The target was an XRE family transcriptional regulator from Bacillota: MRSSLRKARLRAGLTQSEVARLVGLTRASYTNIERGHKNPSVVTALRIAQVLNRSVEELFSDEPPAGQAAKREANTTMDKY

The starting binder was a 120-residue nanobody (VHH): QVQLVETGGGLVQAGGSLRLSCAASGNTSSIDIMGWFRQAPGKQRELVAAITRSGNPAYADSVKGRFTISRDNTKGSVYLQMNSLKPEDTAVYYCAANIPLSGDGSKRYWGRGTQVTVSS

Numbering is sequential along each chain, with no antibody scheme applied. All structures and binding changes here were predicted by computation, not observed in experiments.

The site was mostly helical. The binder's CDR3 lay along target K7 to G13 and reached E18, while CDR1 met target L14 in a loop. Framework residues covered target E18, R21 and L22, and CDR2 extended from target L22 to N53. Each step modified the parent, meaning the best design up to that point.

## Step 1: G105S

G105 in CDR3 only grazed target L10. As for G105S, it was predicted to bind more tightly and became the parent. The serine brushed target L10 and R11, while binder D104 lost its backbone hydrogen bond to R11. These contacts did not explain the gain, though replacing glycine may have steadied the loop.

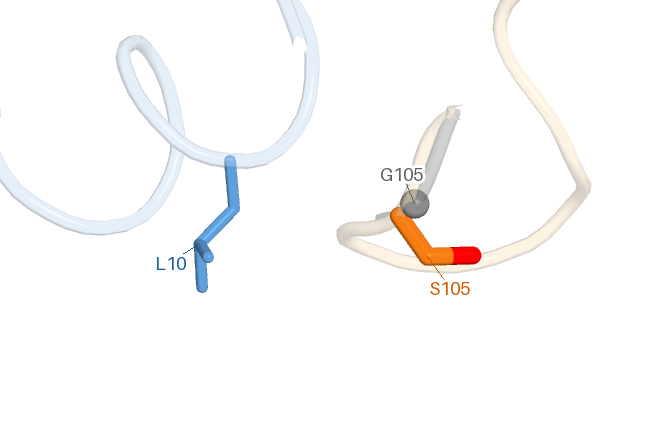
G105S beside target L10, with the old residue gray, the new one orange and the target's residues blue. Dashes in these pictures mark polar contacts in a single prediction; the text goes by what most predictions agree on, which may be fewer bonds.

## Step 2: S54V, D104S, R108Y

S54 in CDR2 hydrogen-bonded to target N53. In CDR3, D104 touched target K7 and L10 and paired with R11, while R108 bonded to the target's G13 backbone and formed a salt bridge with E18. The prediction placed this variant far below the parent, with no reliable binding geometry. Tyrosine could not replace arginine's charge, a plausible cause that this combination did not isolate.

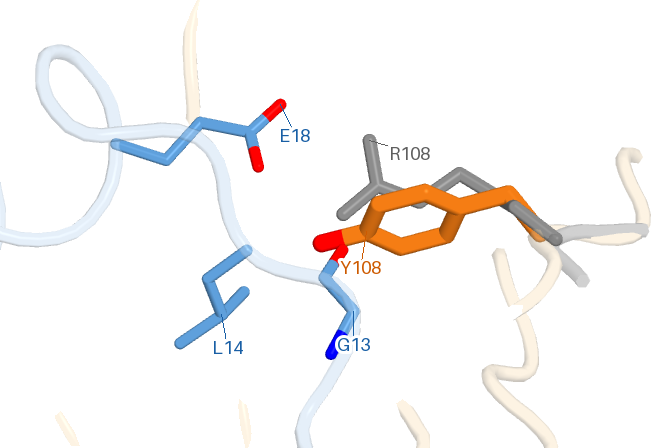
R108Y laid onto the parent's pose, near target G13, L14 and E18.

## Step 3: D104Y

D104 rested against target K7 and L10 and made a salt bridge with R11. In silico, D104Y left affinity about the same, and the parent stayed. Tyrosine kept the packing without the salt bridge, suggesting that the charge pair was dispensable or that the ring made up for it.

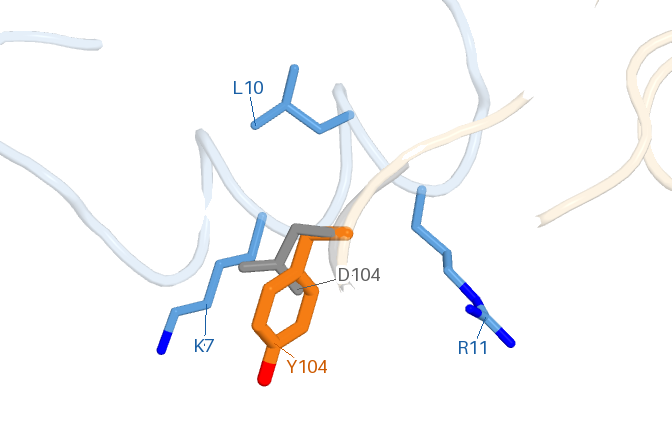
D104Y with target K7, L10 and R11.

## Step 4: N98Y, D104Q, S106E

In CDR3, N98 hydrogen-bonded to the target backbone at A12 and G13, D104 met target K7, L10 and R11, and S106 skimmed target L10 through G13. Introducing these substitutions was predicted to lower binding sharply. No dependable complex emerged. A bulky tyrosine may not have fitted where asparagine met the backbone, but the other changes could also have contributed.

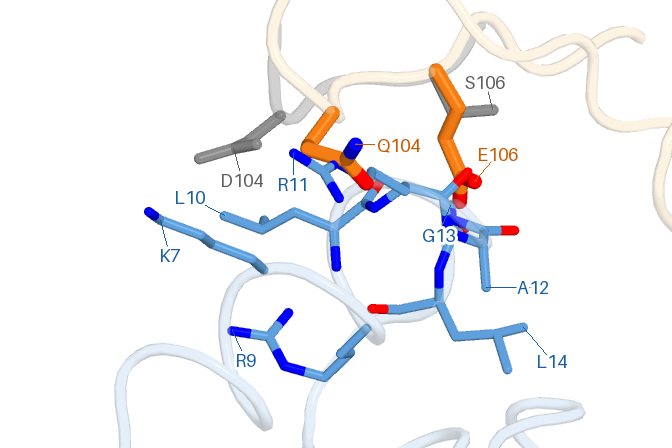
D104Q and S106E overlaid on the parent's pose, with target K7 and R9 through L14.

## Step 5: I33L, T52N, D104S

I33 in CDR1 leaned on target L14, T52 in CDR2 on target N53, and D104 on target K7 and L10, alongside its R11 salt bridge. This trio was predicted to bind far more tightly, and all three were carried forward.

L33 retained the L14 contact. N52 stayed against N53 and added a hydrogen bond to the target's Q50 backbone, while S104 touched K7 and gave up the salt bridge. The longer reach of asparagine's amide offered a reasonable explanation, although no substitution could be credited individually.

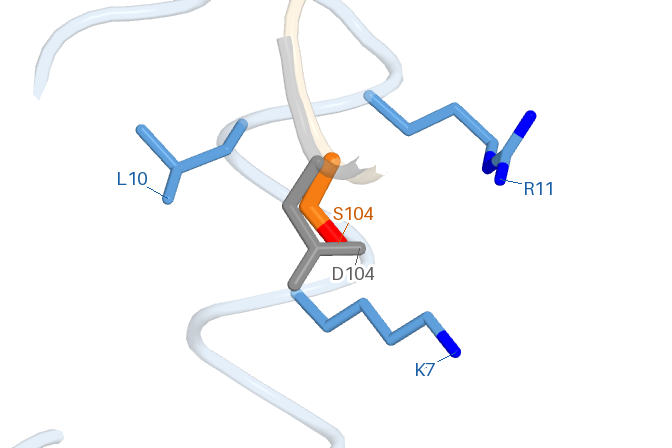
D104S next to target K7, L10 and R11.

## Step 6: L33R

L33 made a hydrophobic contact with target L14. Modelling put L33R far below the parent. Arginine still touched L14 and bonded to the target backbone at A12 and V51, and binder D61 gained a salt bridge with target R47. However, binder N52 lost its contacts with target Q50 and N53, and S54 lost its bond to N53. Accommodating the long, charged side chain probably displaced CDR2.

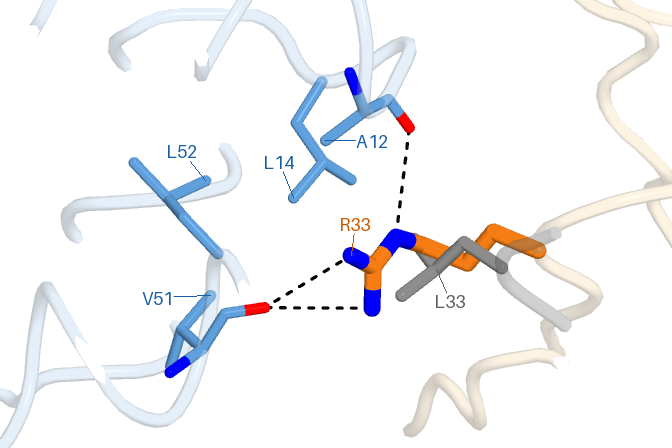
L33R among target A12, L14, V51 and L52.

## Step 7: A50L, N52L, R108W

A50 in CDR2 lightly touched target L22, N52 engaged target Q50 and N53, and R108 held target G13 and E18. Computed affinity fell steeply with these substitutions, and the binder could not be placed with confidence. Likely liabilities were the loss of polar side-chain bonds at binder positions 52 and 108, and crowding at 50.

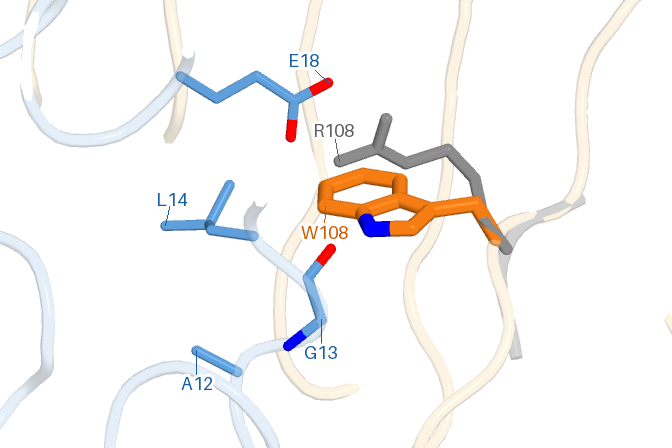
R108W superimposed on the parent's pose, beside target A12, G13, L14 and E18.

## Step 8: S54G, S106A

S54 hydrogen-bonded to target N53, and S106 lay loosely along target L10 through G13. Introducing the pair was predicted to raise binding, and it became the parent. G54 only grazed N53, and A106 kept the same light contacts. Nearby, binder N52 gained a hydrogen bond to the target's V51 backbone, and binder N56 gained one to N53. Trimming position 54 may have let CDR2 settle better, though S106A could equally have mattered.

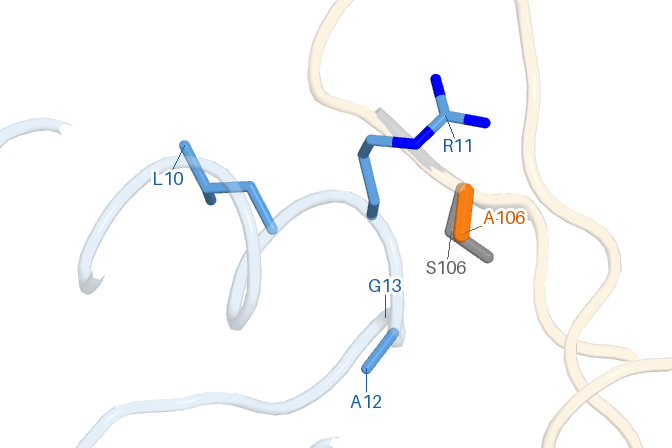
S106A alongside target L10, R11, A12 and G13.

## Step 9: G103L, R108Y

G103 in CDR3 used its backbone to bond to target R11, while R108 engaged target G13 and E18. With both replaced, predicted binding was far looser, and no credible pose was found. R108Y, shared with step 2, was again a suspect, but leucine might also have distorted the loop at 103.

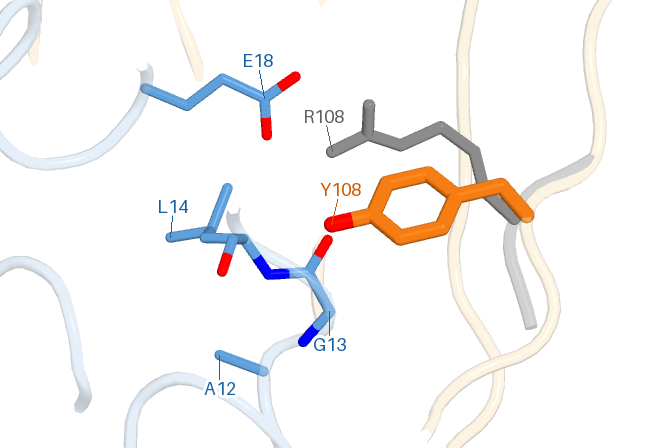
R108Y placed on the parent's pose, with target A12, G13, L14 and E18.

## Step 10: G54A

G54 made only glancing contact with target N53. The calculation placed G54A about level with the parent, so glycine stayed. Alanine touched N53 just as lightly, and binder N56 lost its hydrogen bond to that residue. That argued against the N56 bond being the main source of the gain in step 8.

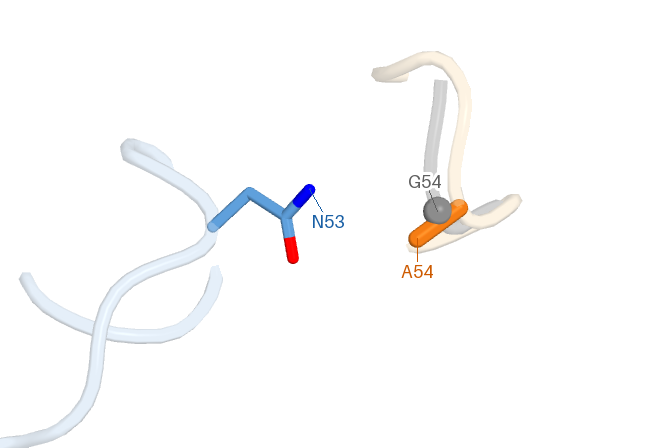
G54A near target N53.

## Step 11: G54N, L101P

G54 brushed target N53, and the backbone of L101 in CDR3 hydrogen-bonded to target R11. In silico, the pair greatly lowered affinity. N54 bonded to N53, but binder N52 lost its bond to target V51, and N56 lost its contacts with target Q50 and N53. P101 touched R11 without the hydrogen bond. Proline restricts the backbone and lacks an amide hydrogen, so the damage could have arisen in either loop.

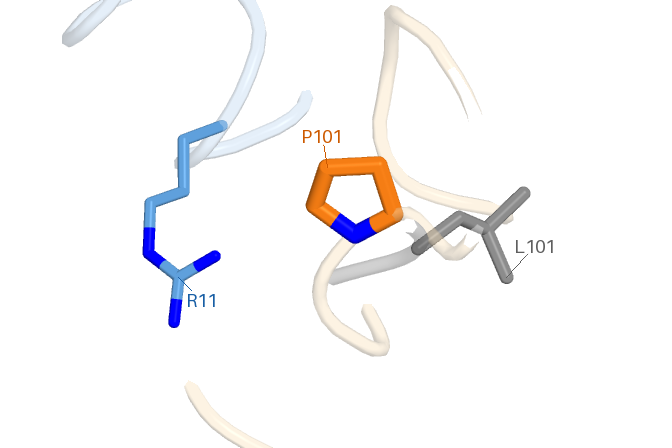
L101P beside target R11.

## Step 12: A58M, P100Q

A58 in CDR2 sat against target L22, and P100 in CDR3 against target R11. Introducing both substitutions was expected to cut binding heavily. M58 reached target V51 as well as L22, but binder N52 lost its hold on target Q50, V51 and N53, and Q100 scarcely met R11. Methionine may have wedged CDR2 away, while removing proline may have loosened CDR3.

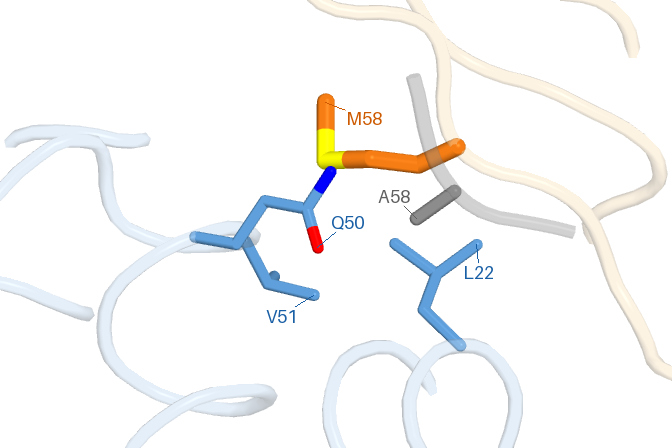
A58M with target L22, Q50 and V51.

## Step 13: A58G, N98K, S104A

A58 contacted target L22, N98 bonded to the target's A12 and G13 backbone, and S104 touched target K7 and L10. This variant was modelled as binding much more loosely, and its placement was uncertain. As in step 4, losing the N98 amide was a plausible cause, here confounded by two smaller side chains that offered less contact.

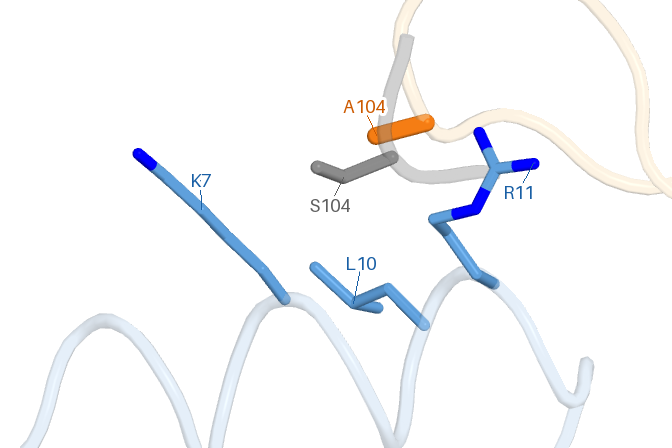
S104A laid onto the parent's pose, near target K7, L10 and R11.

## Step 14: L101G, S105V

L101 made a backbone hydrogen bond to target R11, and S105 skimmed target L10 and R11. The prediction ranked the pair far beneath the parent. G101 had no persistent target contact, V105 grazed only L10, and binder S104 left target K7, although A106 gained a backbone bond to L10. Added flexibility at 101 or branching at 105 probably reshaped the loop.

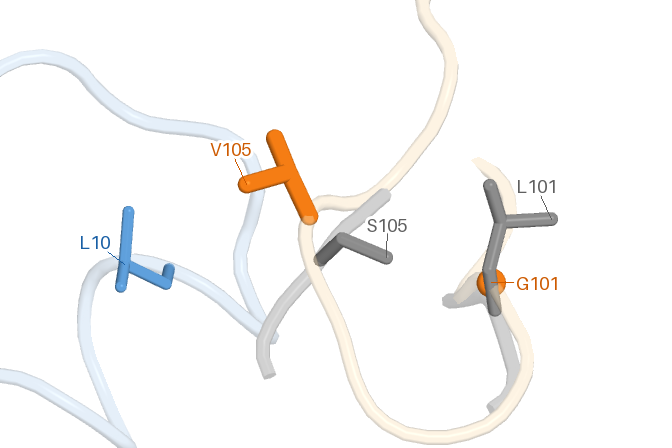
S105V and L101G with target L10.

## Step 15: L33R

L33 still rested on target L14, now in a parent carrying G54 and A106. In silico, L33R lowered affinity by a wide margin. Arginine again kept L14 and bonded to the target's A12 and V51 backbone, and binder S62 gained a bond to target R21. Binder N52 lost its contacts with target Q50, V51 and N53. The repeat suggested that extra polar bonds could not pay for unseating CDR2.

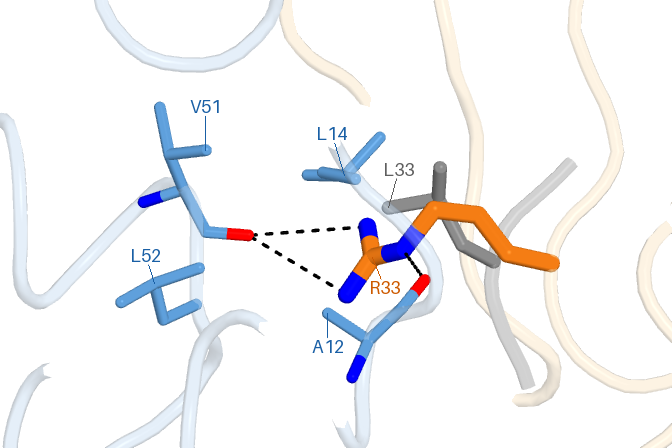
L33R shown with target A12, L14, V51 and L52.

## Step 16: R108L

R108 hydrogen-bonded to the target's G13 backbone and paired with E18. Introducing leucine was predicted to weaken binding drastically, leaving no trustworthy pose. Leucine could supply neither interaction. This single substitution isolated the importance of R108 and supported the suspicion raised in steps 2, 7 and 9.

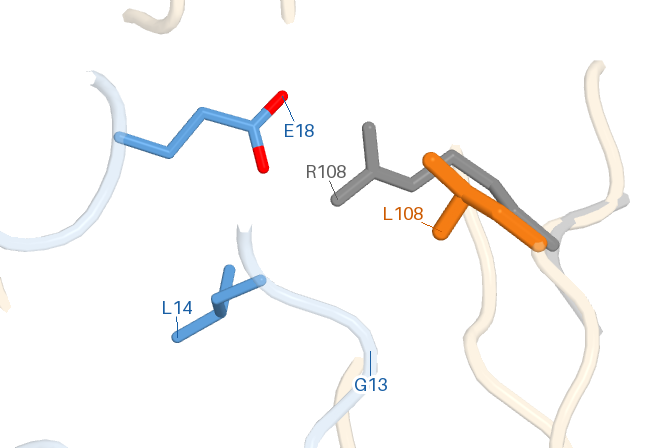
R108L overlaid on the parent's pose, with target G13, L14 and E18.

## Step 17: N52D, S104R

N52 bonded to the target backbone at Q50 and V51 and touched N53, while S104 lay against target K7 and L10. For this pair, predicted binding was far weaker, with no convincing arrangement of the complex. Charged aspartate cannot donate hydrogen bonds to backbone carbonyls, and arginine would have brought positive charge near target K7 and R11. Either could have been responsible.

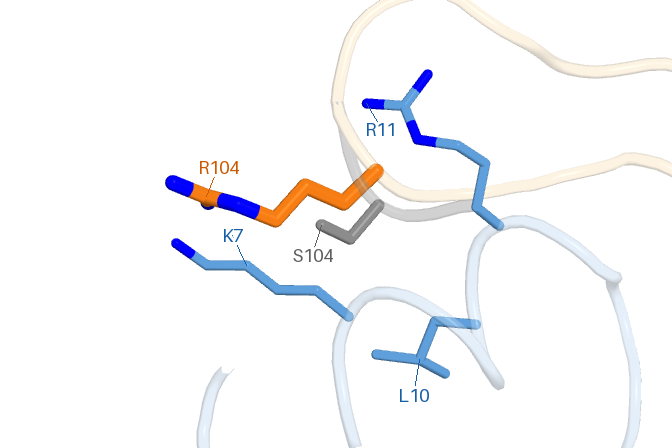
S104R near target K7, L10 and R11.

## Step 18: P100D

P100 nestled against target R11. Modelling placed P100D far below the parent. Aspartate formed a salt bridge with R11, but binder L101 lost its backbone bond to that residue and S104 lost contact with target K7. Proline's support of the loop shape was apparently worth more than the new charge pair.

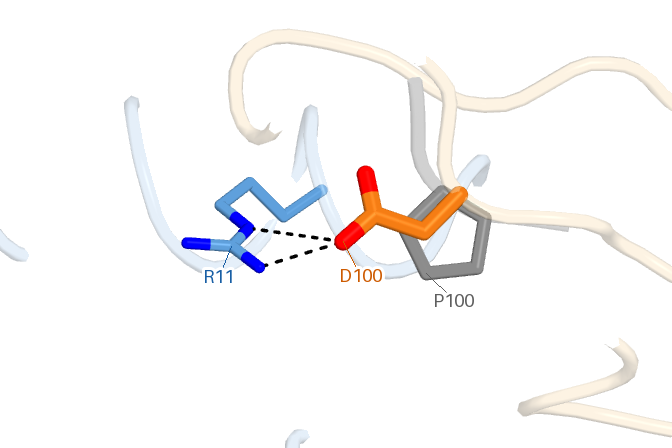
P100D beside target R11.

## The resulting design and what the target wanted

The best design came from step 8 and carried I33L, T52N, S54G, D104S, G105S and S106A: QVQLVETGGGLVQAGGSLRLSCAASGNTSSIDLMGWFRQAPGKQRELVAAINRGGNPAYADSVKGRFTISRDNTKGSVYLQMNSLKPEDTAVYYCAANIPLSGSSAKRYWGRGTQVTVSS

It was predicted to bind far better than the start, with a confidently modelled interface.

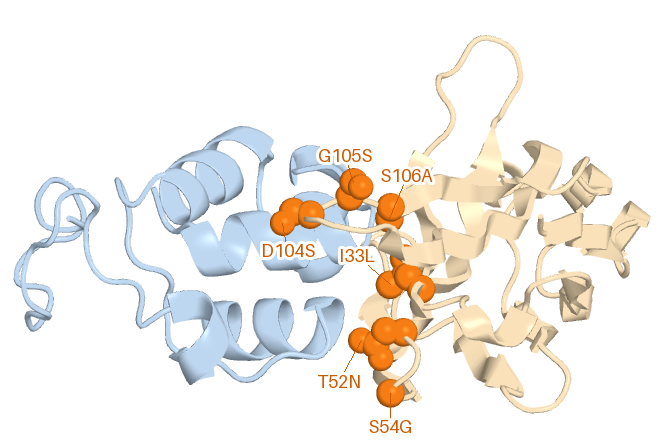
The whole final complex, with the target pale blue, the binder pale orange and side chains that differ from the start as orange spheres.

The predictions most clearly favored keeping three binder residues, each tested alone: positively charged R108 facing target G13 and E18, rigid P100 against target R11, and aliphatic L33 on target L14. They also favored small amides that could bond to the target backbone, N52 at Q50 and V51 and N98 at A12 and G13, although that evidence came from combined substitutions. Binder framework residues F37, E46, L47 and A60 covered target E18, R21 and L22, including an E46 salt bridge to R21, but were never varied.

Around those positions, the favored design had small side chains at binder 54, 58 and 103 to 106, and kept the backbone bonds from L101 and G103 to target R11. Position 54 accepted glycine or alanine, and 104 needed no negative charge and tolerated tyrosine. The predictions argued against replacing R108, putting arginine at 33, or gaining a new contact at the expense of the fit of N52 or the shape of CDR3.